User: The target is a YhcH/YjgK/YiaL family protein from Streptococcus.

Target sequence: MIFDAISQLSNYRYLHPRLAEAIDYILNNDLQSLPFGQSVIKDQELFLNYTNSVFEEKSSSTYEYHKEYADIHIILEGSEKIFYGDEKGNDIKPYDSDNDFALAQSQVIAELLLRPGYFIVFFPEEKHQPGGQVLKDEQVKKVVFKVRMTDDKETNENRKR

Starting minibinder: MTEEQKKALEAFVDLYQQNEGAISQEALDLFEELMSGEDDGFDEFYDNLDEESDKFEENRRRQ

This is the structural model for those sequences.
């Protein structure tokens, strides 16, 4: 997991070629100008979801994780509470390979406050619970980049509803 | 896992992931109860998912 200021993003380009592409996109584009919903940047290797929503209070007991994609979380407006969970959790149900999604019960390691000017990266297998309320009724504009970290599977074209 | 639990999991995953976790704690709690096998209230769960989906669609259209 990485939590840092956006001014430090370029320091992380060396971790993975596709992460470097995502970072370059973030640094060279106006994210506020994107359409809400999904935008495909580079086929199944790099895409994003842009949302505007009101978050609810969350318990720190249920966590998601992914096996193929890393997440880059960026808040454009508002604030979000994100729980970072212990690796030693128990899956609630089997991993959903069509959506690259798993849910597990785990224990909180960190409570992270994400706001404009900062980013969080969650790598594959890292447990997190996004979407936590900080301020009641706050509209939150959020972008989540999905960066494919593996090369051994077909694309996620079946991730739509 | 029962077939009804599998359907509930698939529906919940789609909603939760596509909305970046912007769903109610009530929806999450209902899902966890169904998956524990202590509650067979699938009708209530699906009604709740429809409400969550409507909220997301409404918010997106206002954008």
């Amino acid at each position: 997991m990485i939590f840092d200021a956006i001014s430090q993003l370029s320091n992380y380009r060396y971790l993975h070629p596709r992460l470097a592409e995502a970072i370059d996109y973030i640094l060279n584009n106006d994210l506020q100008s994107l359409p809400f919903g999904q935008s495909v940047i580079k086929d199944q290797e790099l895409f994003l979801n842009y949302t505007n929503s009101v978050f609810e209070e969350k318990s720190s007991s249920t966590y998601e994780y992914h096996k193929e994609y890393a997440d880059i979380h960026i808040i454009l407006e508002g604030s979000e509470k994100i729980f970072y969970g212990d690796e030693k959790g128990n899956d609630i149900k089997p991993y959903d390979s069509d959506n690259d999604f798993a849910l597990a019960q785990s224990q909180v390691i960190a409570e992270l406050l994400l706001r404009p000017g900062y980013f969080i990266v969650f790598f594959p297998e890292e447990k997190h619970q996004p979407g936590g309320q900080v301020l009641k009724d706050e509209q939150v504009k959020k972008v989540v980049f999905k960066v494919r970290m593996t090369d051994d599977k077909e694309t996620n074209e079946n991730r739509k509803r | 896992m029962t077939e009804e639990q599998k359907k509930a999991l698939e529906a919940f995953v789609d909603l939760y992931q596509q909305n970046e976790g912007a769903i109610s704690q009530e929806a999450l709690d209902l899902f966890e109860e169904l998956m524990s096998g202590e509650d067979d209230g699938f009708d209530e769960f699906y009604d709740n998912l429809d409400e969550e989906s409507d909220k997301f669609e409404e918010n997106r259209r206002r954008q």

Every structure and binding effect here is computed, not measured. What does M35W do in the first round?

Expert: It is predicted to weaken binding greatly. M35, in the binder's second helix, rests against target I92. Tryptophan may be too bulky there, but the variant cannot be placed reliably, so that is an inference.

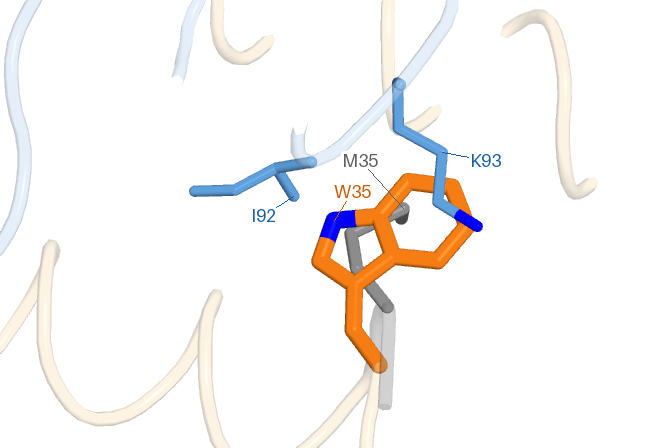
M35W, overlaid on the earlier design's pose near target I92 and K93, with the old side chain gray, the new one orange and target residues blue. In every panel, a dashed line is a polar contact in that particular model; the text follows the consensus of the predictions, so the two can differ.

User: What about A22V?

Expert: This edit is predicted to weaken binding. A22, in the loop between the binder's first two helices, lies against target F55. Valine's position is uncertain, but its branched side chain may fit poorly where a single methyl sat.

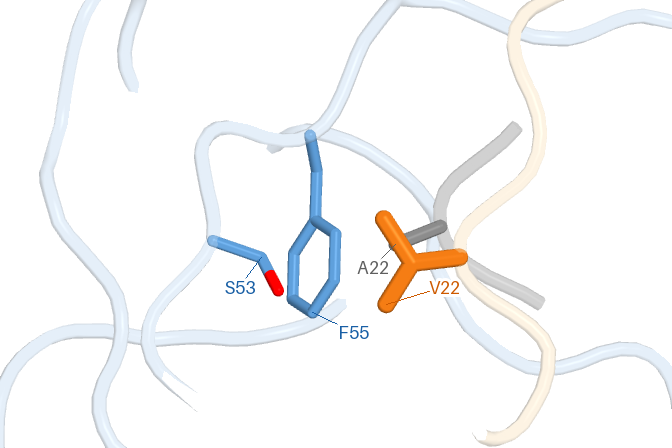
A22V beside target S53 and F55.

User: And I23R, next door?

Expert: Predicted binding weakens sharply. Binder I23 hydrogen-bonds to target K58 through its backbone. Arginine might disturb that loop by bringing a positive charge near the lysine, though no dependable structure shows this.

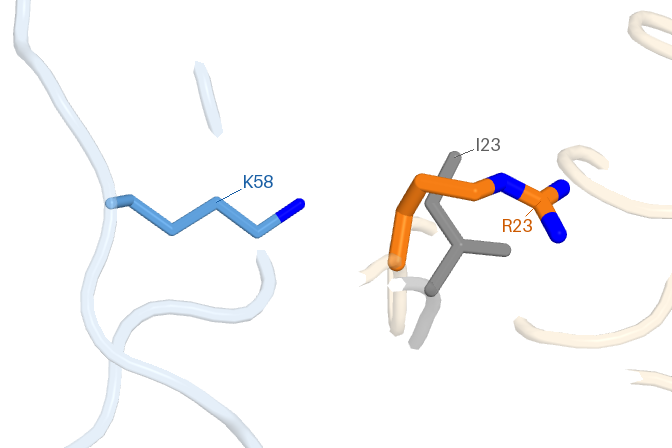
I23R beside target K58.

User: How does Y16T/S24N fare?

Expert: The pair is predicted to weaken binding. Y16, in the binder's first helix, lies against target E64 and F101, while loop residue S24 only grazes target E56. Losing the aromatic ring is a plausible cause, but the new contacts are unresolved and neither edit is tested alone.

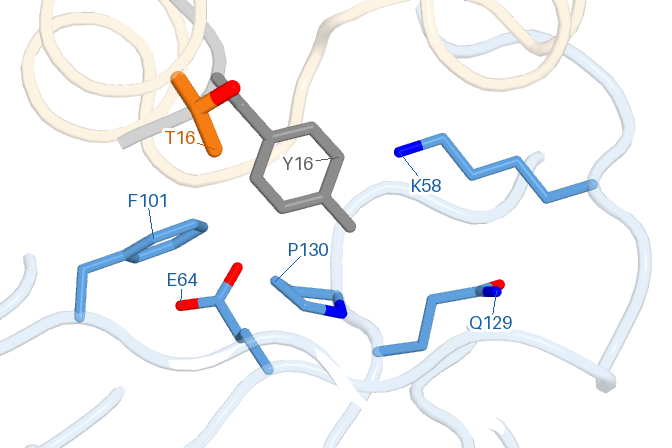
Y16T among target K58, E64 and F101.

User: What happens with Q17M/I23V?

Expert: Together they are predicted to strengthen binding greatly, and this becomes the working design. In the first helix, M17 gives up glutamine's hydrogen bond to the target N99 backbone but stays against target N99 and F101, where a nonpolar chain may better suit the aromatic ring. V23 keeps the backbone bond to target K58.

Elsewhere, binder E20 gains a salt bridge to target K146, and binder N59 a backbone hydrogen bond to target N52, while binder L28 slips off target T62. Neither edit can take the credit alone.

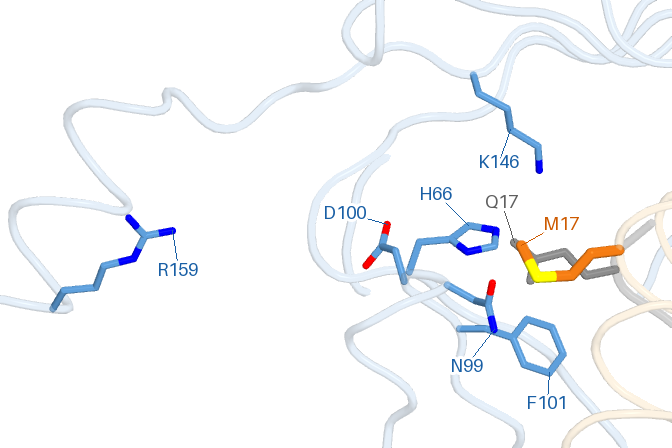
Q17M near target N99, F101 and K146.

User: What does Q25R do on that background?

Expert: It is predicted to weaken binding substantially. Q25, early in the second helix, hydrogen-bonds to target S59, including its backbone. The variant's placement is unclear, but arginine may be too long for those bonds or be repelled by target K58.

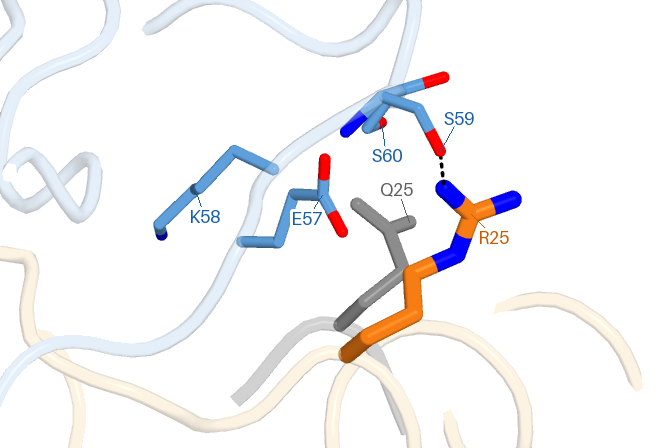
Q25R near target E57, K58 and S59.

User: And A22R/E32A?

Expert: Binding is predicted to weaken severely. One edit puts a long, charged chain where binder A22 meets target F55. The other removes the second-helix glutamate that hydrogen-bonds to target T62 and touches I92. Either could matter, and no reliable complex emerges.

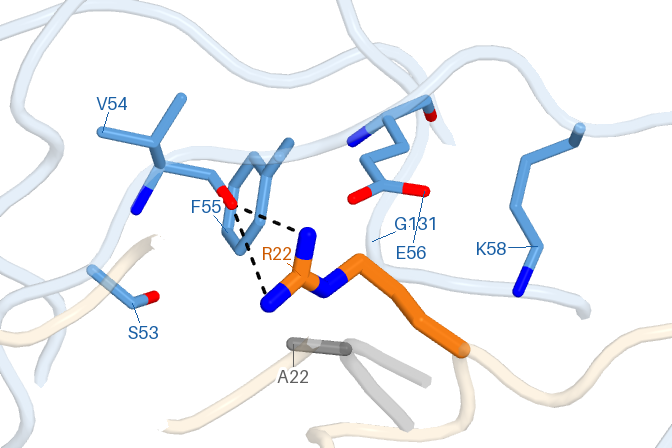
A22R near target F55, E56 and K58.

User: What if E20K reverses a charge?

Expert: That is predicted to weaken binding greatly. Binder E20, in the loop, hydrogen-bonds to target N49, lies against N49 and V144, and pairs with K146. Lysine would presumably turn that attraction into repulsion, although its actual position is uncertain.

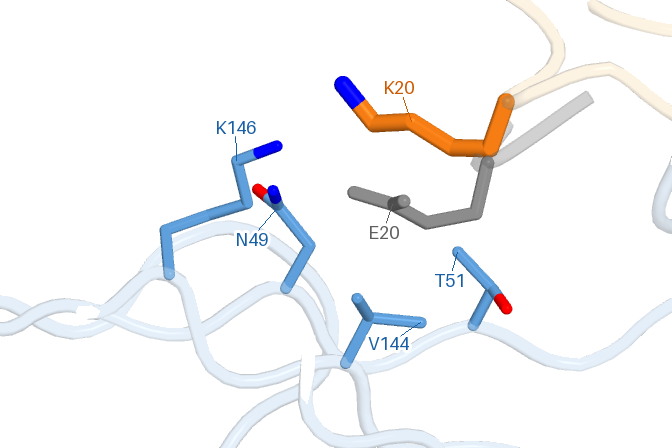
E20K near target N49, V144 and K146.

User: How about N59L, in the third helix?

Expert: It is predicted to strengthen binding, and it joins the working design. Asparagine touches target S53 and makes a backbone hydrogen bond to N52. Leucine keeps that bond and spreads across target N52, S53, V54 and Q139, suggesting that this patch rewards broader nonpolar coverage.

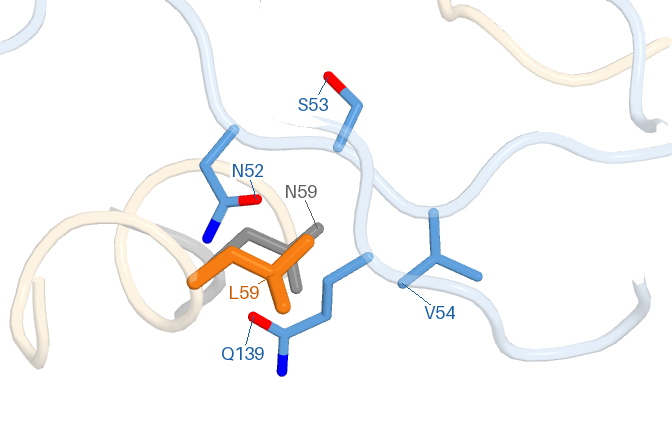
N59L against target N52, S53, V54 and Q139.

User: What does V13A do?

Expert: Predicted binding is essentially unchanged, so the working design keeps valine. Either side chain reaches target F101 from the first helix. Binder M1 gains contact with target P94, but binder M17 leaves target N99 and binder E20 approaches the like-charged target D71. These shifts may offset each other.

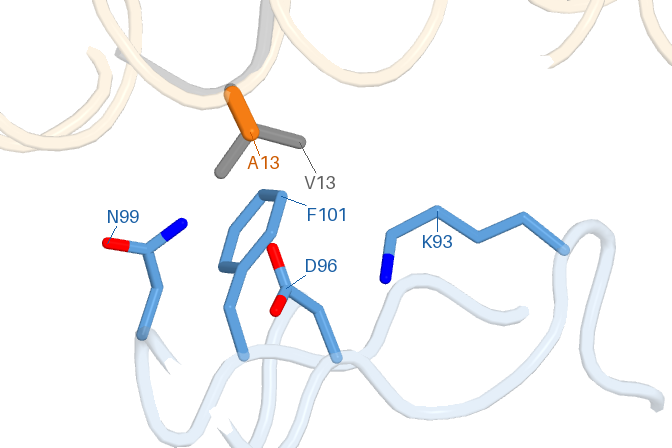
V13A near target K93, N99 and F101.

User: And R60S?

Expert: This is predicted to weaken binding. From the third helix, R60 stretches over target F36 and T51, whereas serine only brushes F36. The lost reach probably matters more than the contact that binder M35 regains with target I92.

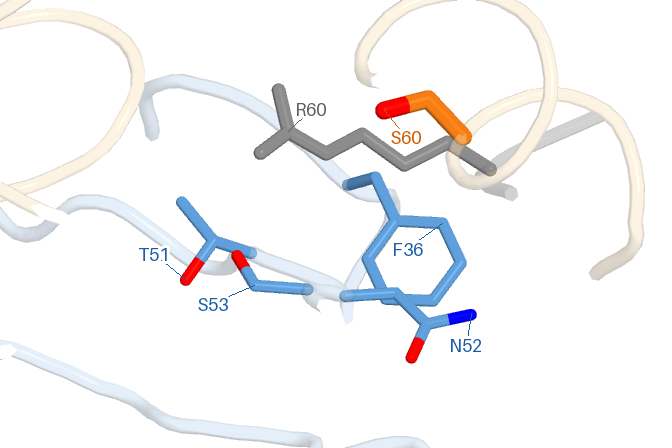
R60S near target F36 and T51.

User: What comes of Q25D/L59Q?

Expert: The combination is predicted to weaken binding markedly. D25 keeps the hydrogen bonds to target S59 and touches K58. Q59 still meets target S53 and V54 and bonds to the V54 backbone, but loses N52 and Q139. Binder L28 returns to target T62, yet binder E20 loses its bridge to target K146 and binder R60 leaves target F36. The cost cannot be assigned to one edit.

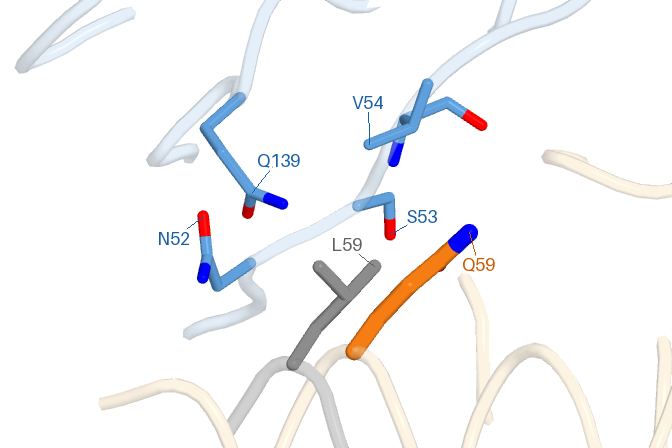
L59Q near target N52, S53, V54 and Q139.

User: What about L28V?

Expert: It is predicted to leave binding about the same, and it is not kept. In the second helix, leucine only skims target K58, T62 and Q129, while valine settles against T62. Binder V13 gains target K93 and binder Q63 loses target F36, perhaps an even trade.

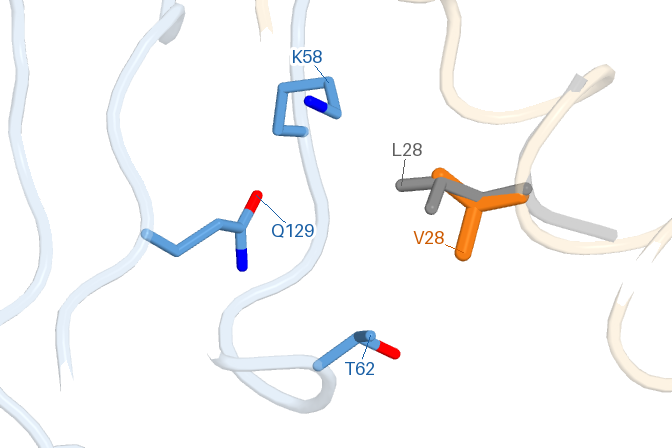
L28V near target K58, T62 and Q129.

User: How does the round with M17R/R60Q go?

Expert: Predicted binding weakens. R17 stays against target N99 and F101 and adds a hydrogen bond to N99. Q60 leaves target F36 and T51 for N52, bonding to its backbone. Binder V13, L28 and F56 gain contacts, but binder E20 loses its bridge to target K146 and binder E32 leaves target I92. The gains apparently fail to compensate, though each edit's share is unknown.

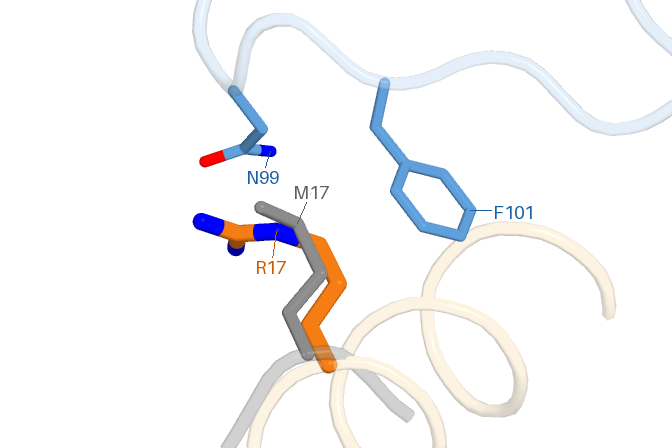
M17R beside target N99 and F101.

User: And A27L?

Expert: This edit is predicted to strengthen binding and enters the working design. Neither alanine nor leucine at this second-helix position touches the target consistently. Neighboring binder L28 regains target T62, but that also happens in variants that fare worse, so the contacts do not fully explain the gain.

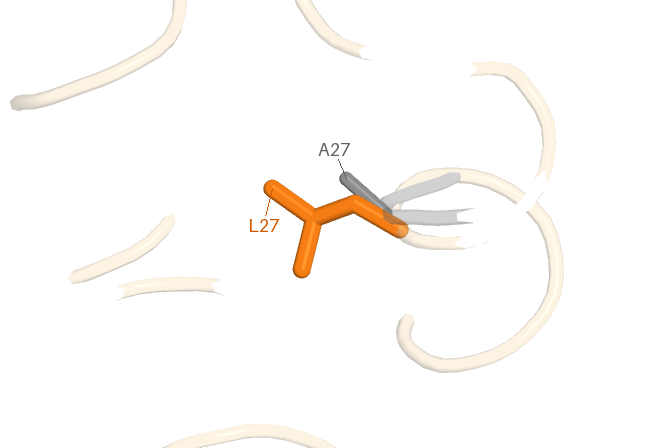
A27L, with no target residue close enough to draw.

User: What does V13A do now that L27 is present?

Expert: This time it is predicted to weaken binding. Alanine still touches target F101, as valine does, and binder E20 again nears target D71. Repulsion could contribute, but the same approach accompanies the earlier neutral result, so the difference remains unexplained.

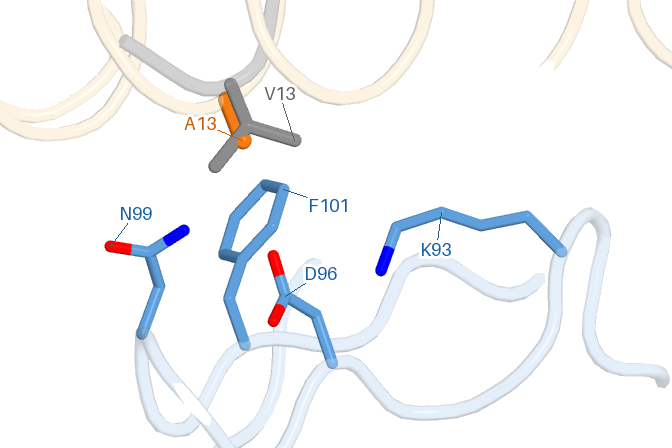
V13A near target D96, N99 and F101.

User: What about Q18A?

Expert: Little change in binding is predicted, and glutamine stays. Q18, in the first helix, hardly reaches target T51, while A18 makes a backbone hydrogen bond to target N49. The glutamine side chain seems to contribute little, and the new bond brings no clear benefit.

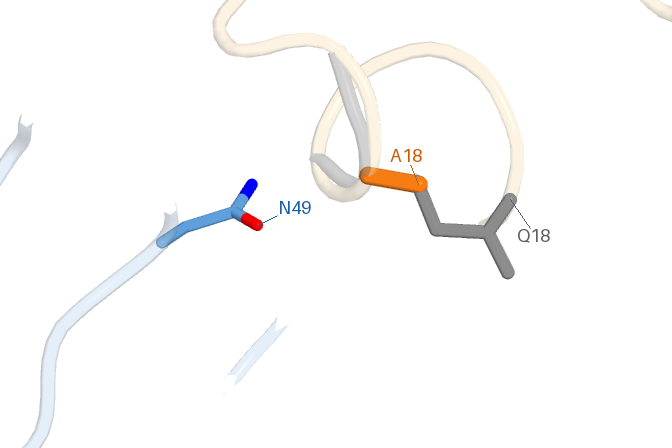
Q18A beside target N49.

User: How does E32L fare?

Expert: It is predicted to weaken binding. In the working design, E32 hydrogen-bonds to target T62 and Q105 and leans on I92. Leucine preserves only the I92 contact, which suggests that the carboxylate's bonds matter.

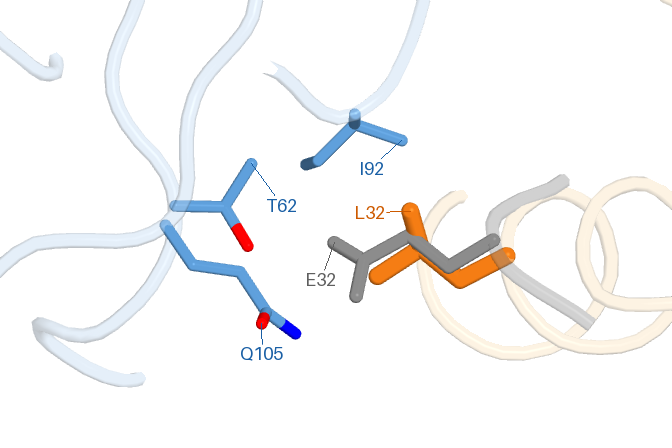
E32L near target T62, I92 and Q105.

User: And F12Y?

Expert: The added hydroxyl is predicted to weaken binding. Either ring rests on target L103 from the first helix, but with tyrosine, binder E32 loses target I92. A polar group may be awkward to accommodate beside this hydrophobic patch.

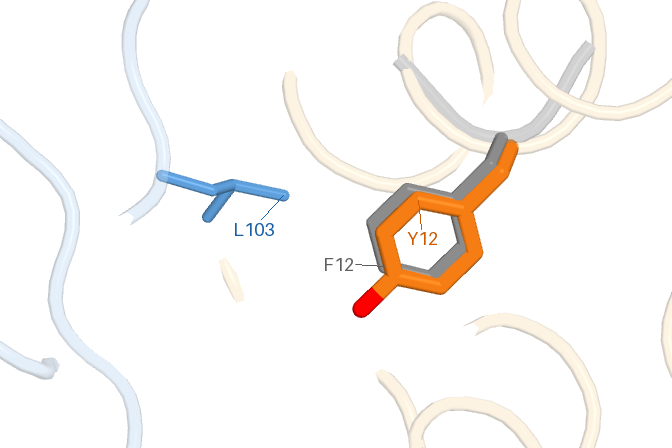
F12Y beside target L103.

User: Which design is best overall, and what does this target want?

Expert: The best carries Q17M/I23V/A27L/N59L, which together are predicted to strengthen binding greatly over the start, with a confidently modelled interface.

Final sequence: MTEEQKKALEAFVDLYMQNEGAVSQELLDLFEELMSGEDDGFDEFYDNLDEESDKFEELRRRQ

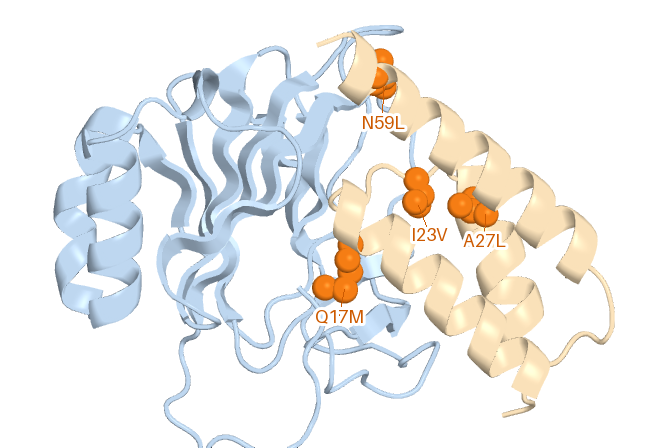
The final complex, with the target pale blue, the binder pale orange and side chains that differ from the start as orange spheres.

Along the binder's first helix, the predictions favor aromatic and nonpolar side chains: F12 on target L103, and V13, Y16 and M17 around target F101. In the binder's loop, they favor acidic E20 facing target K146, small A22 against target F55, and backbone bonds from G21 and V23 to target K58.

The second helix does best with hydrogen-bonding partners, Q25 for target S59 and E32 for target T62 and Q105, plus L27, whose benefit appears indirect. In the third helix, the predictions favor nonpolar L59 across target N52 to V54 and long R60 reaching target F36.

On the binder, they argue against positive charge at 20, 23 or 25, extra bulk at 22 or 35, a hydroxyl on the ring at 12, leucine at 32, and trimming 60 or, with L27 present, 13.